The target was a bacterial glycosyltransferase.

Target sequence: MSNQVAAVVVTYNRKAILCQCLAAIHGQTRRPDRIIIMDNGSADGTYEELAAQGLLTADTVFVRFPRTGAPPGPSGRA

Starting nanobody, numbered sequentially rather than by an antibody scheme: QVQLVESGGGLVQAGGSLRLSCAASERLSSNYLMGWFRQAPGKEREFVAAIVLGSGSSDYADSVKGRFTISRDNNKNTISLQMNSLKPEDTAVYYCAAWDLSYDDDYYGDEAHWGQGTQVTVSS

This is the structural model for those sequences.
Amino acid sequence: MSNQVAAVVVTYNRKAILCQCLAAIHGQTRRPDRIIIMDNGSADGTYEELAAQGLLTADTVFVRFPRTGAPPGPSGRA
Amino acid sequence: QVQLVESGGGLVQAGGSLRLSCAASERLSSNYLMGWFRQAPGKEREFVAAIVLGSGSSDYADSVKGRFTISRDNNKNTISLQMNSLKPEDTAVYYCAAWDLSYDDDYYGDEAHWGQGTQVTVSS
């Protein structure tokens, strides 16, 4: 029970900068235990580029916030 | 069956402050990502702020940085949004959302729990 360091990165349509940021984190001697990418609905191919460059490692999660579509109901559908 | 309930909305004059709260119906693990979103009539839903319950790591939309502060309370099943220097453009229904990131998945999208929303109206 020692997993205590997380990096949180919010992004929107900045995939090149995001890739540079993640590469720098991965190159550190002391890495965070978890990387949480919070994507505010990018349309520039952000997720696909991270996957293509191998930047979605086992300690990385990608969370996409939808910007379009109907608002969700309470807790989704029952 | 996590349910989220927002509170603290209301009518406030421009320049004023409000504090929103979001309570979960049960204790949430430290691996939850929680956040606030808002939607004005006829507009897209907009990200406002998010916080990781376990670490307290947080971030904000550019439009609210320096004015809004997201925080968690001691038992980590409630988050708050302190909204200062409110503008008429902040008028919207504010929704709380939660993602359980405890699974070993590399992608999360539509599986958030959402609250019913609380209305914030900022008058000029």

Nothing was measured in a lab: the structures and each mutation's effect were computed predictions.

The first mutant carried D110->E in the binder's CDR3, where the aspartate had no lasting contact with the target. It was expected to make no difference, so the starting design remained the parent, to be replaced only by a better mutant. Binder E110 and E111 both came to rest against target R77, without apparent benefit.

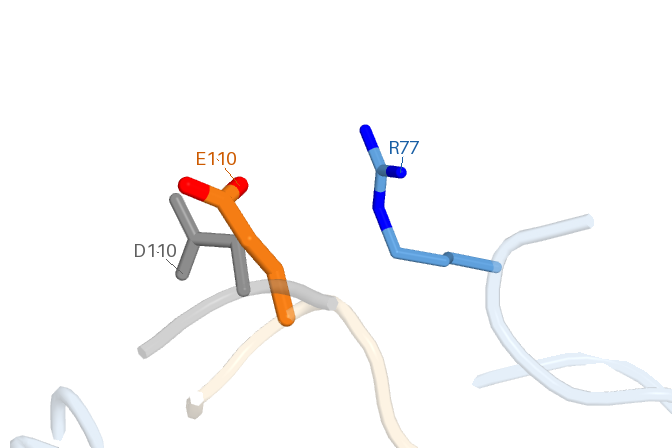
D110->E beside target R77, with the old side chain gray, the new one orange and the target blue. Throughout, dashed lines are the polar contacts of just the one model drawn; the text counts only contacts that most of the models share.

Y108->R replaced a CDR3 tyrosine that lay against target V61 and V63 and made backbone hydrogen bonds with target F62 and R64. The prediction hardly moved. The arginine only grazed target V61 and F62, and the contacts did not explain why that loss was tolerated.

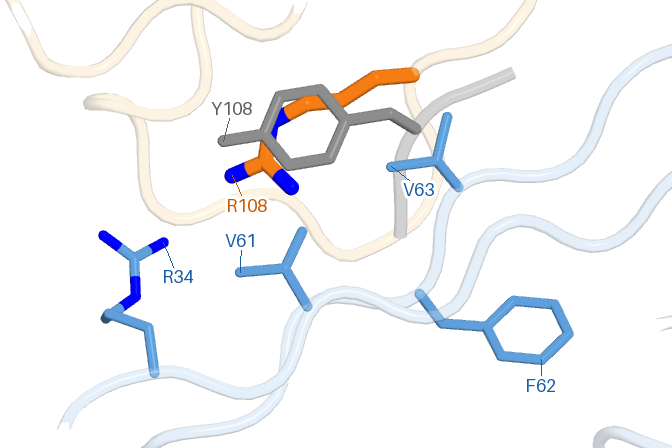
Y108->R with target R34, V61, F62 and V63.

E111->D shortened a CDR3 side chain with no regular partner on the target. No effect was expected. The aspartate found no partner either, so there was probably little to gain or lose.

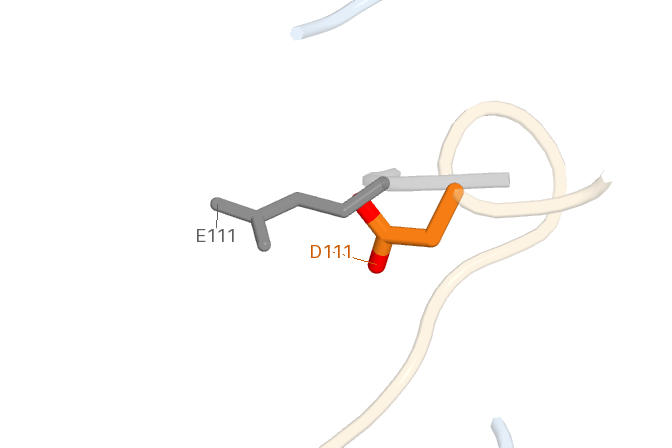
E111->D, with no target residue near enough to draw.

D105->S and D106->A removed two CDR3 charges. Binder D105 had brushed target V61, while D106 paired its backbone with target F62. The mutant came out level with the parent. The serine still brushed target V61, and the alanine only skimmed target Y47 and F62, suggesting that neither acid was essential.

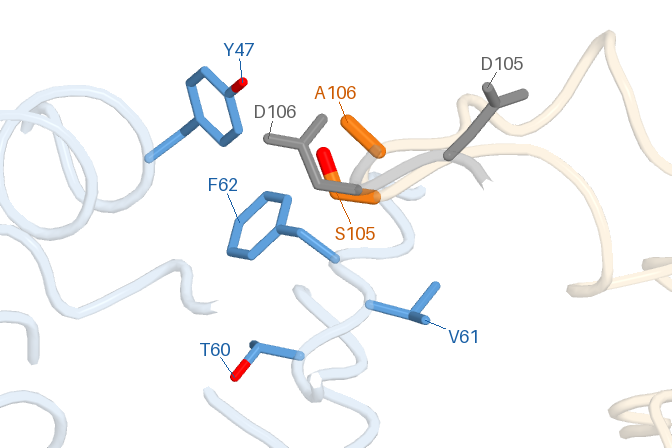
D105->S and D106->A near target Y47, V61 and F62, with the old binder laid onto the new pose.

D104->E lengthened a CDR3 acid that made no consistent target contact. This was expected to help, and the mutant became the parent. The glutamate only just reached target V61, but in CDR2, V52 met target V8, S57 met target A7, and S55 hydrogen-bonded to the backbone of target A6. Binder Y108 lost its backbone bond to target R64. The benefit may have come from the whole binder settling differently.

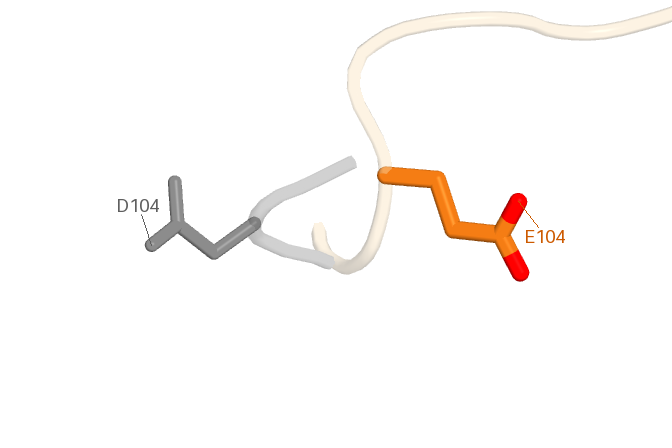
D104->E, with the old binder laid onto the new pose and no target residue near enough to draw.

Next came L33->A in CDR1 with Y107->L in CDR3. In this parent, L33 touched target V63, while Y107 covered target V61 and V63 and paired its backbone with target F62 and R64. The combination was expected to hurt badly. No reliable binding pose emerged. Shrinking two side chains over one hydrophobic patch plausibly removed too much packing, though the blame could not be divided.

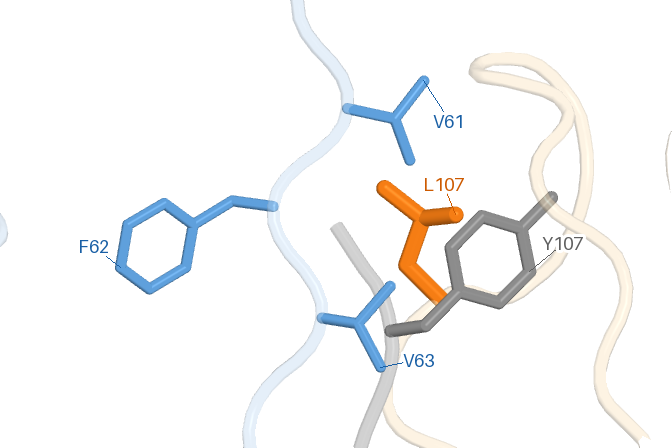
Y107->L with target V61, F62 and V63, the mutant laid onto the parent's pose.

V52->F in CDR2 was combined with D106->F in CDR3. The valine had contacted target V8 and I36, and the aspartate had only grazed target Y47, F62 and R64. The prediction favored this mutant, and both mutations were kept. Binder F52 lay against target A6 and I36, F106 packed against all three residues the aspartate had grazed, and S57 took over from S55 in bonding to target A6. Either ring, or both, may have helped by burying more nonpolar surface.

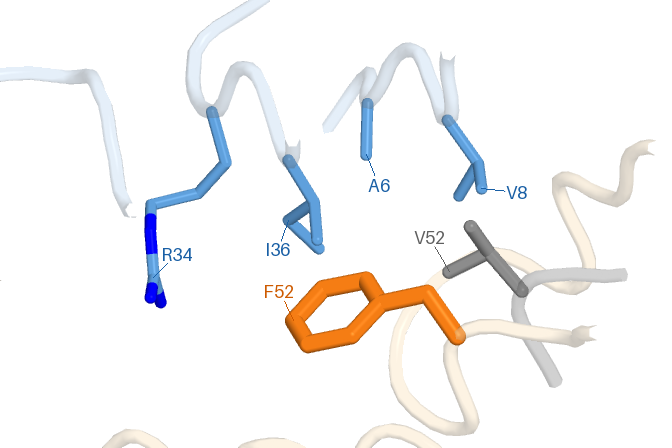
V52->F with target A6, V8, R34 and I36.

W99->F reduced the size of a CDR3 aromatic seated on target M38 and V63. A large loss was predicted. The phenylalanine kept only target V63; binder D110 also lost target P72, and binder E111 lost a salt bridge to target R77. Tryptophan's larger ring probably spanned the patch and helped position the rest of the loop.

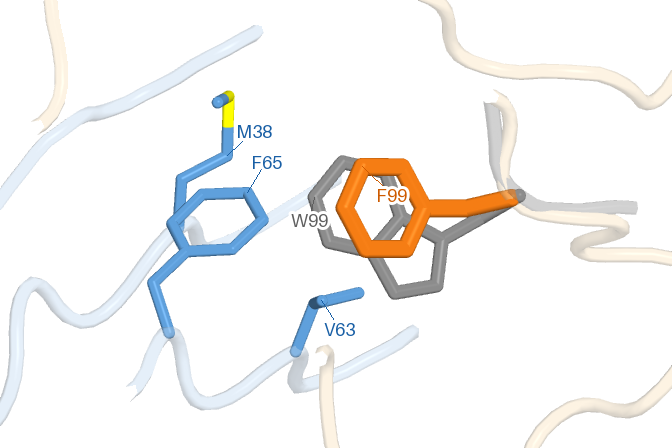
W99->F with target M38, V63 and F65.

E104->Y changed the CDR3 glutamate that lightly touched target V61 and R77. It was expected to help and was carried forward. The tyrosine packed against target R77, although binder D110 lost its contact with target P72. An aromatic face suits arginine's flat, charged end, which may explain the gain.

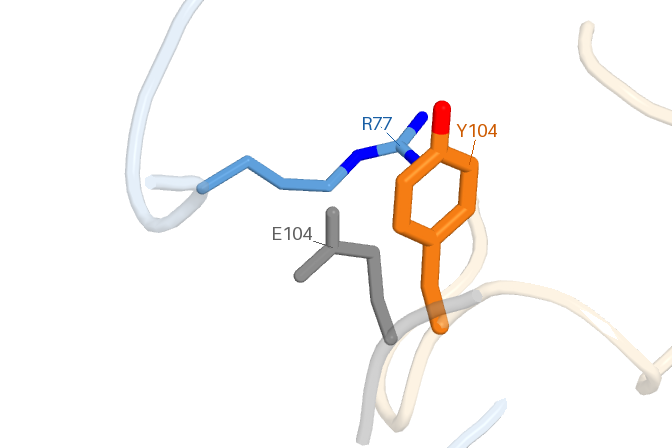
E104->Y with target R77.

L101->M and E111->I altered two CDR3 residues: a leucine resting on target I36 and V61, and the glutamate salt-bridged to target R77. Together they were expected to hurt severely. The binder could no longer be placed with confidence. Removing the charge was one plausible cause, but the flexible methionine could also have contributed.

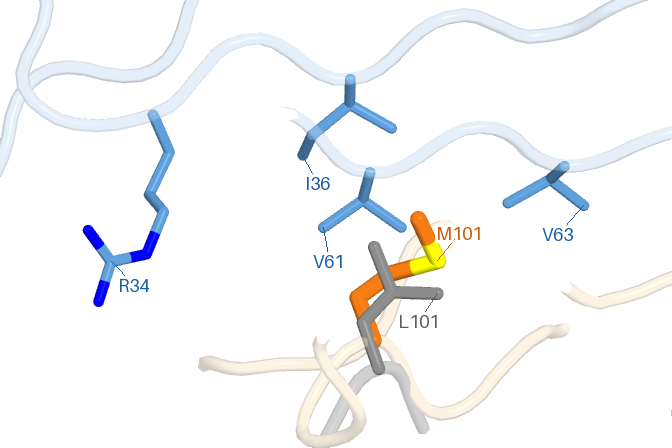
L101->M with target R34, I36, V61 and V63.

L101->F replaced the same leucine over target I36 and V61, alongside D105->T at a CDR3 position whose backbone paired with target F62. The result was essentially a tie, and the parent stayed. The phenylalanine added target V63, and the threonine kept the backbone bond. Apparently there was room for a ring, and the backbone pairing did not need aspartate.

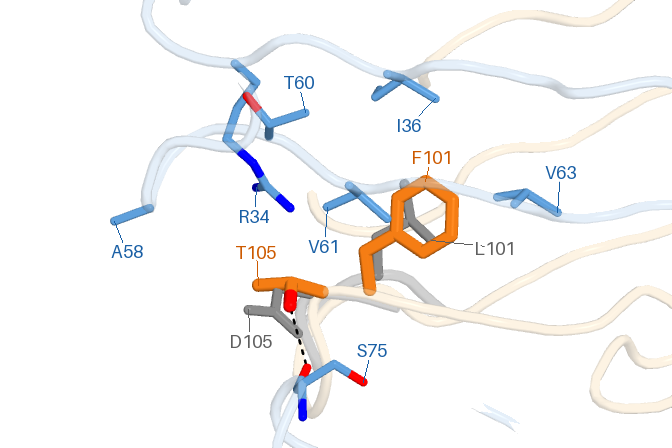
L101->F and D105->T with target residues including I36, T60, V61 and V63.

N31->M in CDR1 came with S57->N in CDR2. Binder N31 had hydrogen-bonded to target R34, and S57 to the backbone of target A6. This pair was expected to hurt. The new asparagine preserved the bond to target A6, whereas methionine merely leaned on target R34. That lost hydrogen bond was a likely cause, though neither mutation was tested alone.

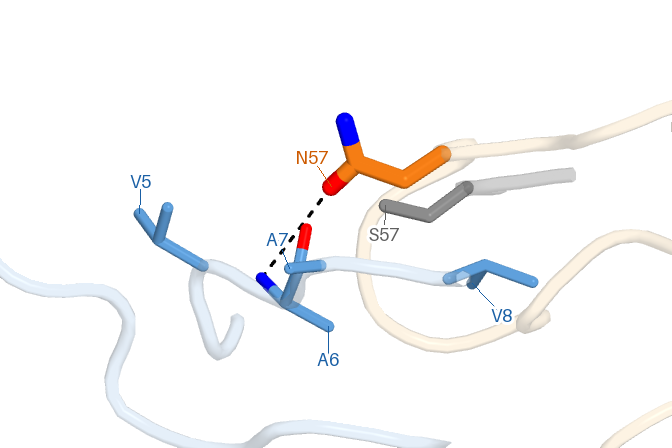
S57->N with target V5, A6, A7 and V8.

Y107->L was then made alone, at the CDR3 tyrosine covering target V61 and V63. The mutant was predicted to be worse than the parent. Leucine retained target V63 and the backbone bonds to target F62 and R64, but lost target V61. Binder Y104 and Y108 also left target R77 and P72, respectively. The broad ring seemed to supply packing that a smaller hydrophobe could not.

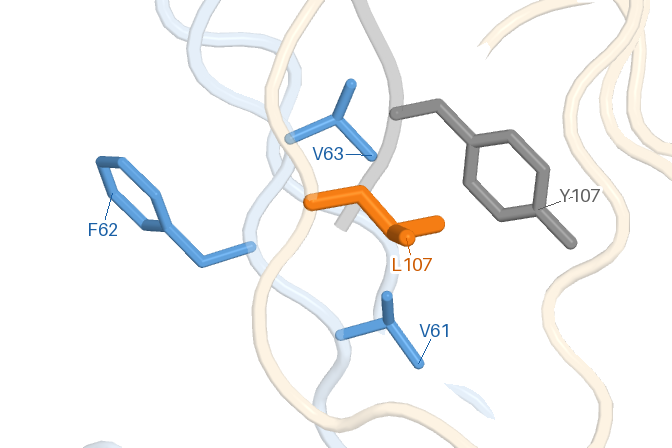
Y107->L with target V61, F62 and V63.

S58->D and D59->M moved a negative charge one place along CDR2. The serine had skimmed target V8, while the aspartate touched target V8 and V10 and hydrogen-bonded to the latter's backbone. The prediction went against the pair. Binder D58 remained marginal, and M59 added target M38 but lost the hydrogen bond. Extra packing may not have repaid that loss, or the relocated charge may have been unfavorable.

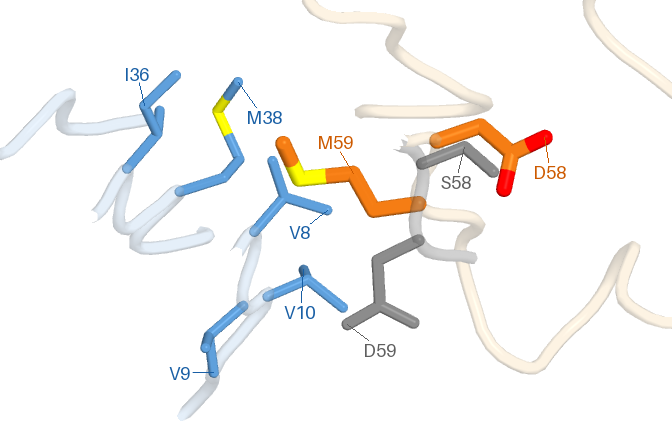
S58->D and D59->M with target V8, V9, V10, I36 and M38.

S57->K put a long, positive side chain where the CDR2 serine bonded to the backbone of target A6. It was expected neither to help nor to hurt. Lysine gave up the bond and lay along target A6, A7 and V8, perhaps an even trade.

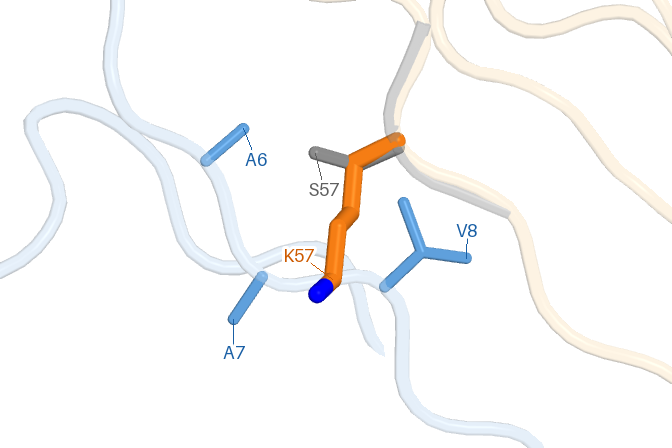
S57->K with target A6, A7 and V8.

S57->D placed the opposite charge at that serine, the partner of target A6. The predicted effect was again neutral. Aspartate touched target A6 and V8 without the hydrogen bond, suggesting that charge mattered little here.

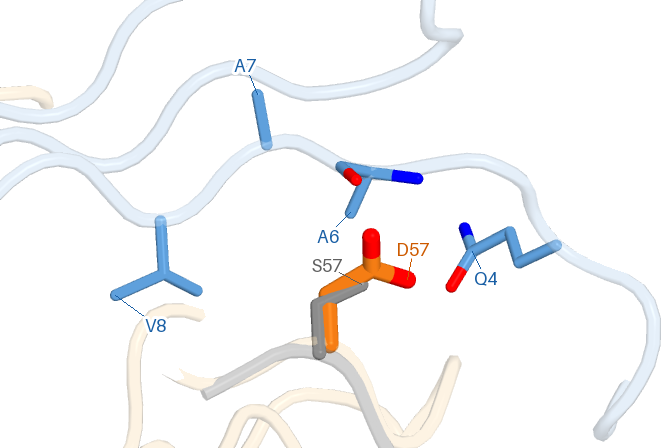
S57->D with target Q4, A6, A7 and V8.

L33->G in CDR1 was paired with F106->Y in CDR3. The leucine had contacted target I36, and the phenylalanine target Y47, F62 and R64. This was expected to hurt a great deal. The binder shifted, glycine made no lasting contact, and the new tyrosine lost target R64. Binder Y104 and Y107 also lost target R77 and V61, respectively. Both mutants that trimmed binder L33 fared very poorly, hinting that its bulk mattered, but each carried a second mutation.

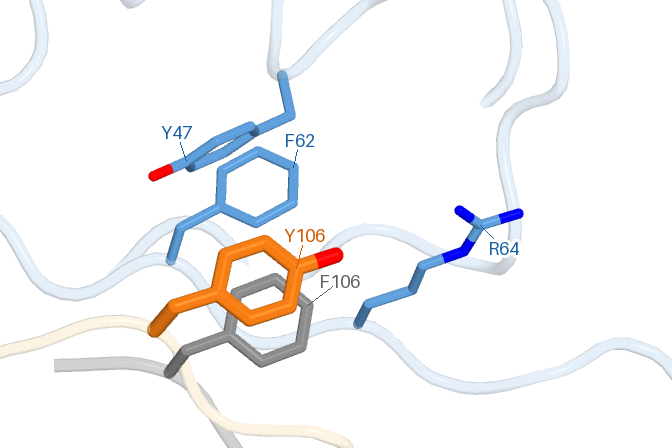
F106->Y with target Y47, F62 and R64.

D110->E and E111->D swapped neighboring CDR3 acids, the first without a stable partner and the second salt-bridged to target R77. The swap was expected to help and was kept. Binder E110 formed a salt bridge with target R67, D111 held on to target R77, and Y108 gained contact with target R67. Glutamate's extra reach probably allowed the added bridge. Each mutation had been neutral alone in the starting design, so the benefit may have required the pairing, the intervening mutations, or both.

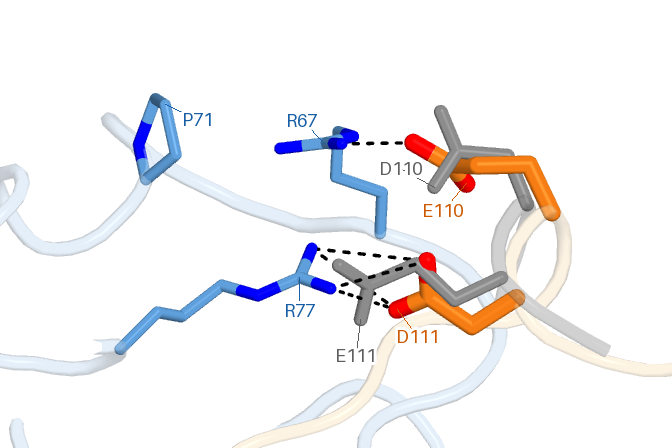
D110->E and E111->D with target R67, P71 and R77.

That mutant was the best overall, with a confidently modelled interface and a far better prediction than the start. It carried V52->F, D104->Y (by way of glutamate), D106->F, D110->E and E111->D.

Final sequence: QVQLVESGGGLVQAGGSLRLSCAASERLSSNYLMGWFRQAPGKEREFVAAIFLGSGSSDYADSVKGRFTISRDNNKNTISLQMNSLKPEDTAVYYCAAWDLSYYDFYYGEDAHWGQGTQVTVSS

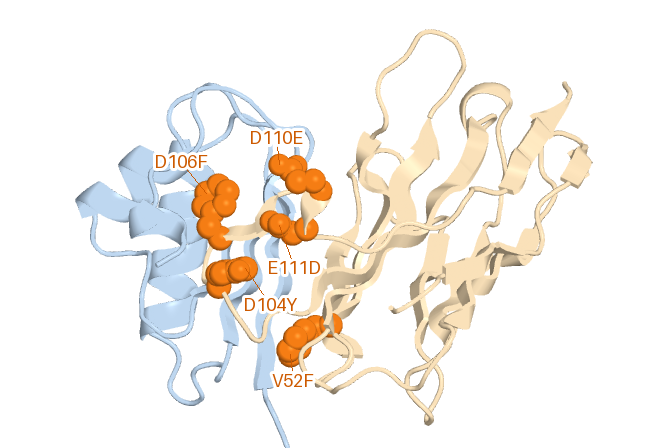
The final complex, with the target pale blue, the binder pale orange and side chains that differ from the start as orange spheres.

For this target, the predictions favored bulky nonpolar side chains over the strand surface formed by target I36, M38, V61 and V63. The clearest cases were binder W99 and Y107, with less direct support for L33 and room for leucine or phenylalanine at 101. They also favored binder F52 and F106, tested together, and Y104 against target R77. The binder's framework residues F37, F47 and W114 added packing but were never varied.

Around that core, the favored design paired its CDR3 backbone with target F62 and R64 and offered acids at 110 and 111 to target R67 and R77. It also kept hydrogen bonds from binder N31 and D59, while binder positions 57 and 105 tolerated substitution. The predictions argued against shrinking binder W99 or Y107 and, on the weaker evidence of double mutants, against trimming L33 or replacing the polar residues at 31, 59 and 111 with hydrophobic ones.